The target is a bacterial GYD domain-containing protein, possibly just one domain of it. The site is mostly helical, with a few loop residues, and mixes hydrophobic and charged side chains.

Target sequence: MAKYLFQSTYTTEGVRGLLDEGGSGRVTQTENLITRLGGRLESFYFAFGGADVYLIVDLPDNATAAAIALVATASGAVRTKTVVLLTPEEIDRAAQQKVSFRPPGAQ

The binder is a 120-residue nanobody, starting from: QVQLVESGGGMVQPGGSLRLSCAASGFTFDVLAESWVRRAPGKGPEWVSVIIILIDHTSYADSVEGRFTISRDNAKNTLYLQMNSLKPEDTALYYCARLVLDGTYIKEYWGQGTQVTVSS

All structures and binding outcomes here are computed predictions, and none comes from an experiment. Numbering runs sequentially along each chain and follows no antibody scheme. Every swap is in the binder, and each variant is built on and compared with the working design, the best so far.

Glu108Gly removes a CDR3 side chain that hydrogen-bonds to target Asn32 and forms a salt bridge with target Arg36. The predicted verdict is detrimental, and the starting design stays. No reliable bound arrangement emerges. Losing the charge pair is a likely cause, though glycine may also loosen the loop.

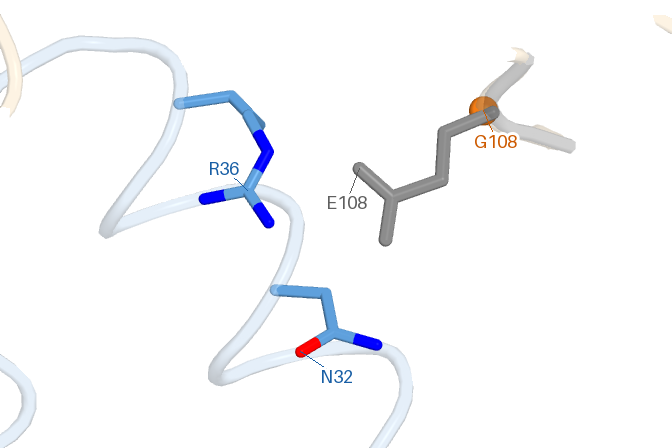
Glu108Gly is overlaid on the earlier pose, with the old side chain gray, the new residue orange, and target Asn32 and Arg36 blue. In every panel, a dashed line is a polar contact in that particular model; the text counts only contacts that most of the models share.

Leu54Ile+Tyr105Arg changes a CDR2 leucine resting on target Leu70 and a CDR3 tyrosine lying against target Glu21. According to the prediction, the pair makes the binder better at holding the target, and both swaps enter the working design. Ile54 only grazes target Ala67, Leu70 and Val71, while Arg105 forms a salt bridge with target Glu21. Binder Ile106 gains a backbone hydrogen bond to target Gln29, and binder Glu108 now also presses against target Arg36. Matching a positive charge to an acidic residue plausibly helps, but neither swap is tested alone.

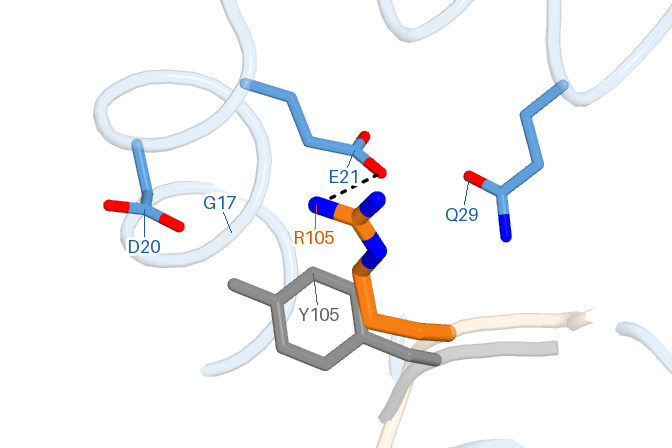
Tyr105Arg is shown with target Gly17, Asp20, Glu21 and Gln29.

His57Lys+Glu108Ser replaces a CDR2 histidine that hydrogen-bonds to target Asp61 and touches target Ala63, along with the glutamate paired with target Arg36. Once these swaps are introduced, the modelled interaction weakens sharply, and neither is kept. The binder's placement becomes uncertain. Serine cannot supply the negative charge, and lysine may miss the geometry of the histidine's bond.

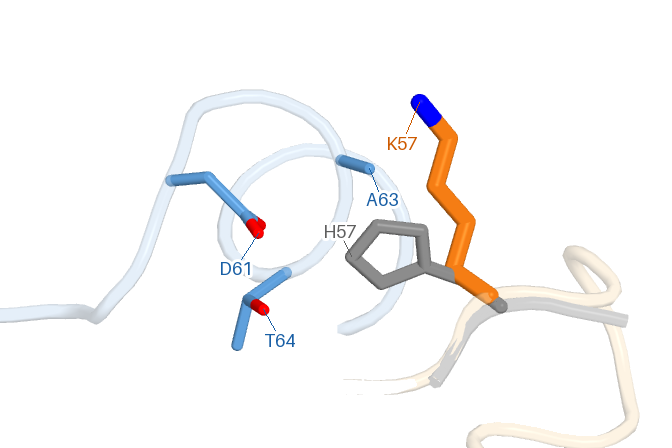
His57Lys is overlaid on the earlier pose beside target Asp61, Ala63 and Thr64.

Leu101Tyr+Arg105Trp alters the CDR3 leucine against target Ala74 and Ser75 and the arginine paired with target Glu21. This variant is predicted to bind much worse and is set aside. Its contacts cannot be read with confidence. The large rings may crowd the surface, and tryptophan gives up the salt bridge.

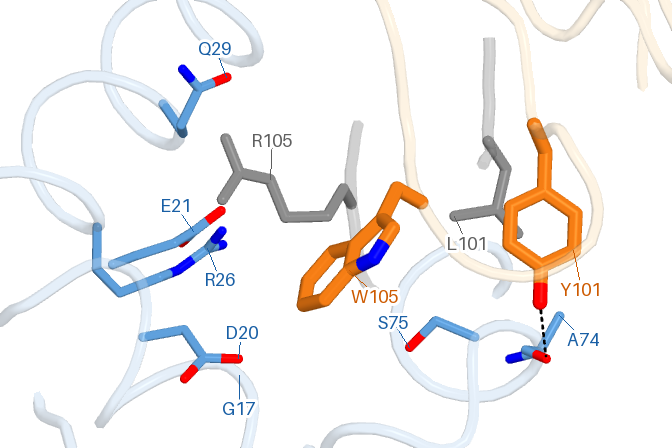
Leu101Tyr+Arg105Trp is shown with target residues including Asp20, Glu21, Ala74 and Ser75.

Leu101Thr+Thr104Ile changes that same leucine on target Ala74 and Ser75, plus a CDR3 threonine touching target Glu13. With these swaps, the computed association seems to deteriorate badly, so the working design stands. No dependable pose results. Threonine may cover less surface than leucine, while isoleucine puts a wholly nonpolar side chain near an acid.

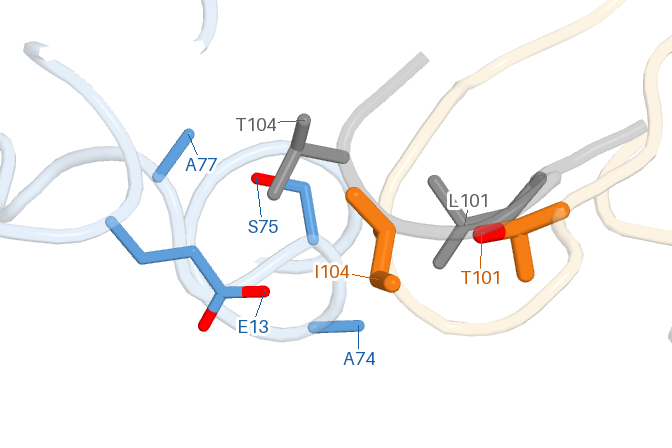
Leu101Thr+Thr104Ile appears with target Glu13, Ala74, Ser75 and Ala77.

Ile52Thr acts on a CDR2 residue nestled among target Leu37, Thr64 and Ala67. With threonine in place, the binder is expected to bind more loosely, and isoleucine stays. The new contacts are uncertain, but a smaller, more polar side chain probably fills this largely hydrophobic patch less well.

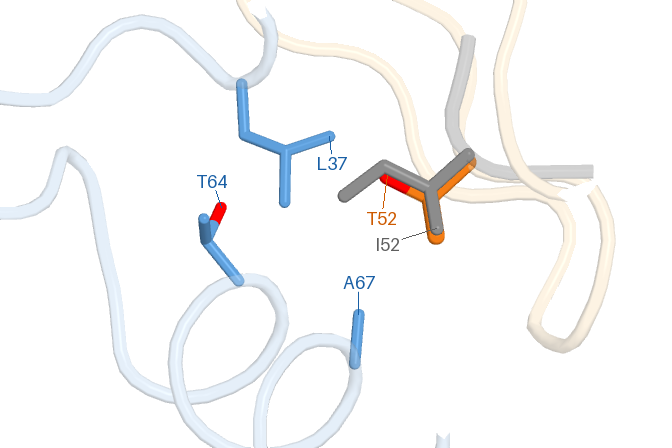
Ile52Thr is shown among target Leu37, Thr64 and Ala67.

Ser35Thr+Ser59Leu replaces a CDR1 serine that grazes target Arg36 and a CDR2 serine that skims target Leu37, Pro60 and Asp61. The computed verdict is beneficial, and both swaps are carried forward. Thr35 still only brushes target Arg36, whereas Leu59 rests on target Pro60 and binder Ile54 settles against target Ala67. Binder Arg105 trades its salt bridge from target Glu21 to Asp20, and binder Ile106 loses its bond to target Gln29. Added nonpolar contact with the proline may explain the gain, although the threonine could contribute.

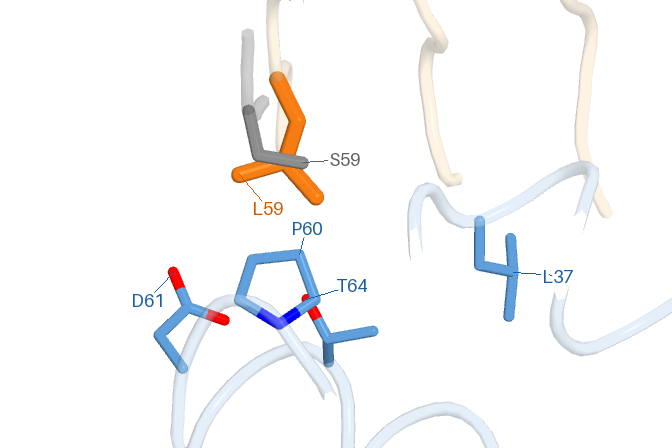
Ser59Leu is shown with target Leu37, Pro60, Asp61 and Thr64.

Arg105His+Glu108Tyr changes the CDR3 residues that form salt bridges with target Asp20 and Arg36, respectively. According to the prediction, the binder becomes far worse at holding the target, and the variant is dropped. It has no well-defined placement. Mostly neutral histidine and uncharged tyrosine are unlikely to sustain either charge pair.

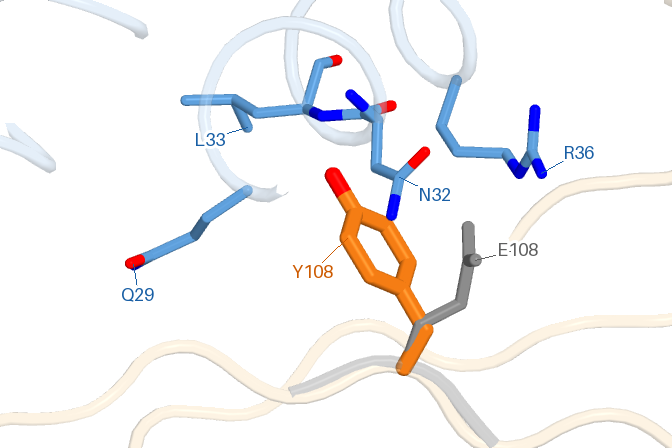
Glu108Tyr is overlaid on the earlier pose near target Gln29, Asn32, Leu33 and Arg36.

Val50Ile+Leu99Met alters a CDR2 valine against target Leu37 and a CDR3 leucine against target Arg36. Once the pair is introduced, the predicted interaction weakens greatly, and both original residues stay. No trustworthy contacts are available to explain this. Both swaps are chemically mild, which suggests that at least one position needs a close match in shape.

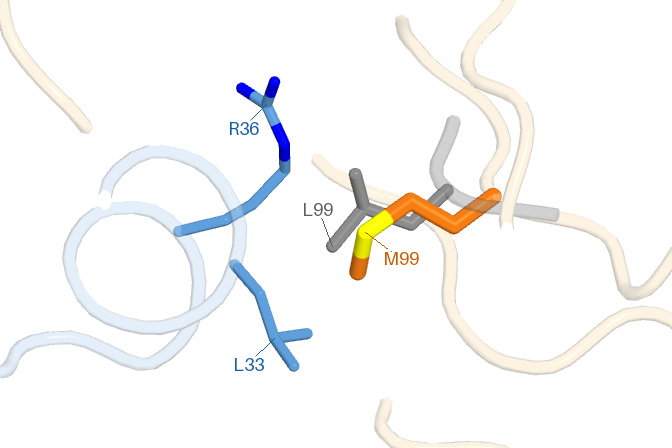
Leu99Met appears beside target Leu33 and Arg36.

Thr35Tyr+Arg105Gln replaces the threonine brushing target Arg36 and the arginine paired with target Asp20. The modelled binder binds much worse, so neither swap is retained. Its pose is unresolved. Tyrosine may be too large for position 35, and glutamine lacks the charge to complement the aspartate.

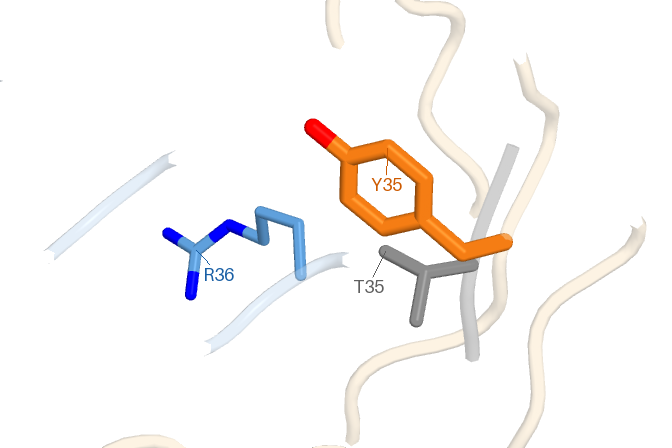
Thr35Tyr is shown with target Arg36.

Gly103His adds a side chain where CDR3 only just reaches target Ser75. With this swap, the predicted association seems to hold, and the working design keeps glycine. His103 makes the same glancing contact, so the ring probably lies mostly outside the interface.

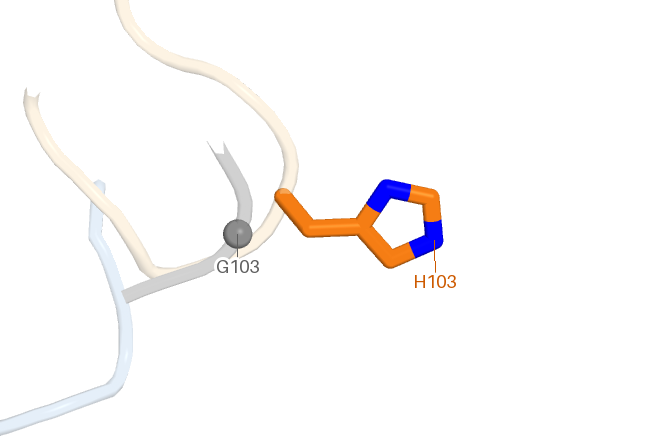
Gly103His is shown with no target residue near enough to be drawn.

Leu59Ser+Glu108Asp changes the leucine on target Pro60 and the glutamate that lies against and pairs with target Arg36. The resulting binder is predicted to bind more loosely and is not kept. Asp108 preserves the salt bridge but loses the packing, and Ser59 merely skims target Pro60, Asp61 and Thor64. Binder Ile54 gains contact with target Leu70, while binder Ile55 and Thor104 lose their packing against target Ala67 and Glu13, respectively. Reduced packing is a reasonable explanation, with either swap potentially responsible.

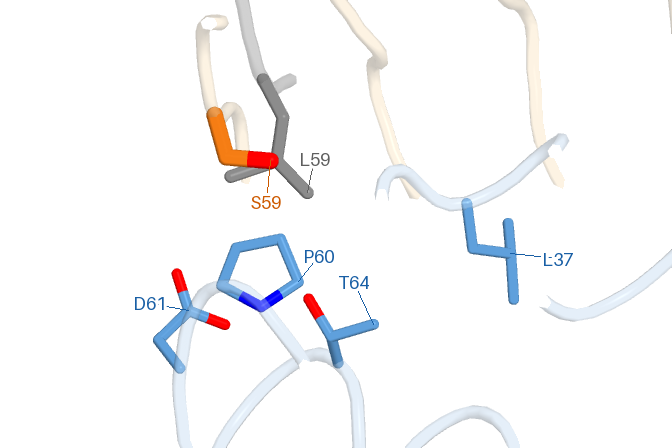
Leu59Ser appears with target Leu37, Pro60, Asp61 and Thor64.

Arg105Thr+Glu108Asn exchanges the partners of target Asp20 and Arg36 for shorter polar residues. The predicted verdict is strongly detrimental, and the working design is unchanged. The binder cannot be placed reliably. Hydrogen-bonding groups apparently do not substitute for charge and reach at one or both positions.

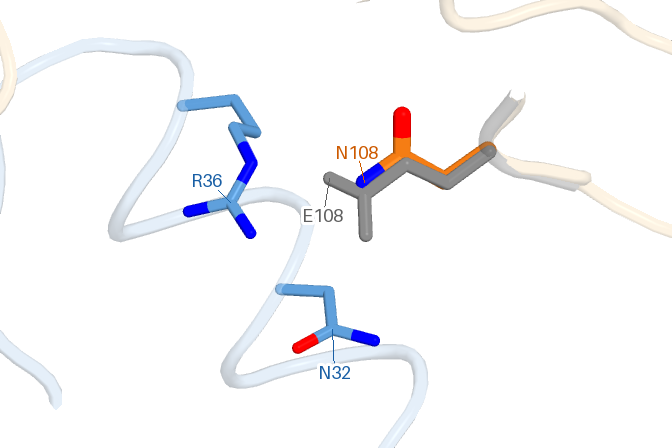
Glu108Asn is overlaid on the earlier pose beside target Asn32 and Arg36.

Leu59Trp+Leu99Tyr puts aromatic rings in place of the leucines touching target Pro60 and Arg36. By the prediction, this makes the binder far worse at holding the target, and both leucines stay. No clear binding mode emerges, perhaps because one or both rings exceed the available room.

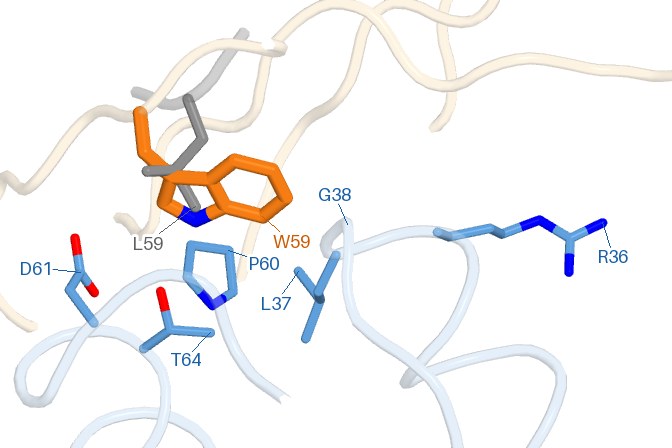
Leu59Trp is shown with target residues including Leu37, Pro60 and Asp61.

Thr35Glu places an acid where threonine lightly contacts target Arg36. Once it is introduced, the computed interaction weakens severely, and threonine is retained. There is no credible pose in which to look for a new salt bridge. A nearby arginine does not guarantee one, and the longer, charged side chain may be crowded or buried without a well-placed partner.

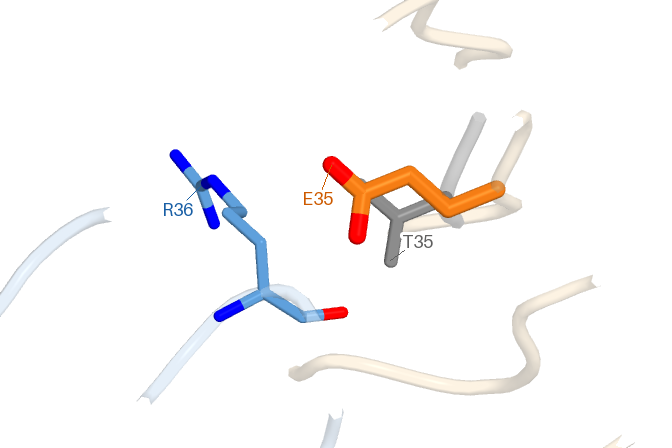
Thr35Glu appears beside target Arg36.

Leu32Phe enlarges a CDR1 residue that sits against target Val71. The swap is predicted to make the binder bind better, and it joins the working design. Phe32 keeps that contact and also reaches target Leu33, while binder Thr35 gains a hydrogen bond to the backbone of target Arg36. The ring probably fills hydrophobic space that leucine leaves open.

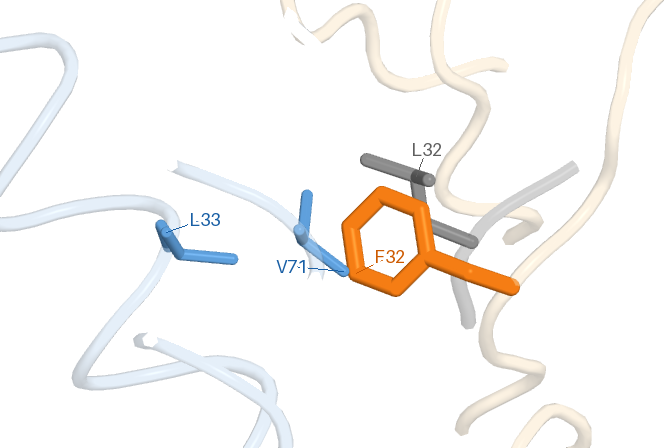
Leu32Phe is shown with target Leu33 and Val71.

The best design overall carries Leu32Phe+Ser35Thr+Leu54Ile+Ser59Leu+Tyr105Arg. It is predicted to bind far better than the start, and its interface is modelled with confidence.

Final sequence: QVQLVESGGGMVQPGGSLRLSCAASGFTFDVFAETWVRRAPGKGPEWVSVIIIIIDHTLYADSVEGRFTISRDNAKNTLYLQMNSLKPEDTALYYCARLVLDGTRIKEYWGQGTQVTVSS

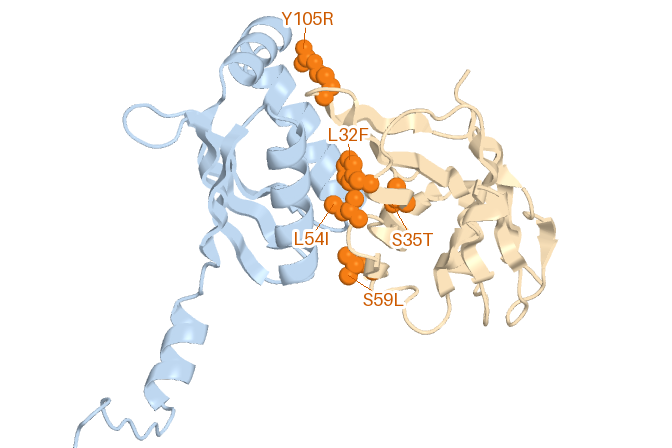
The whole final complex is shown with the target pale blue, the binder pale orange, and side chains that differ from the start as orange spheres.

The predictions favor a binder that covers the target's hydrophobic surface with closely fitted side chains. Binder Phe32 and Ile106 cover target Leu33 and Val71, while binder Val50, Ile52, Ile54 and Ile55 spread over target Leu37, Ala63, Thr64 and Ala67. Single swaps support phenylalanine over leucine at position 32 and isoleucine over threonine at 52. Leucine appears to suit binder positions 59, 99 and 101, though that evidence comes only from paired swaps.

Around this packing, the predictions favor well-placed polar partners. Target Arg36 is the hub: binder Glu108 pairs with its charge, binder Leu99 and Trp110 lie against it, and binder Thr35 and Trp47 hydrogen-bond to its backbone. Binder Arg105 meets target Asp20 and Glu21, and binder His57 bonds to target Asp61, although neither binder residue is varied alone.

The changes to avoid, on these predictions, are removing the acid at binder position 108, putting glutamate at 35, and making 52 smaller and more polar. Paired swaps also caution against neutralizing 105 or placing large rings at 35, 59, 99 or 101. Aromatic bulk is favored at 32, where there is hydrophobic target surface for it to reach.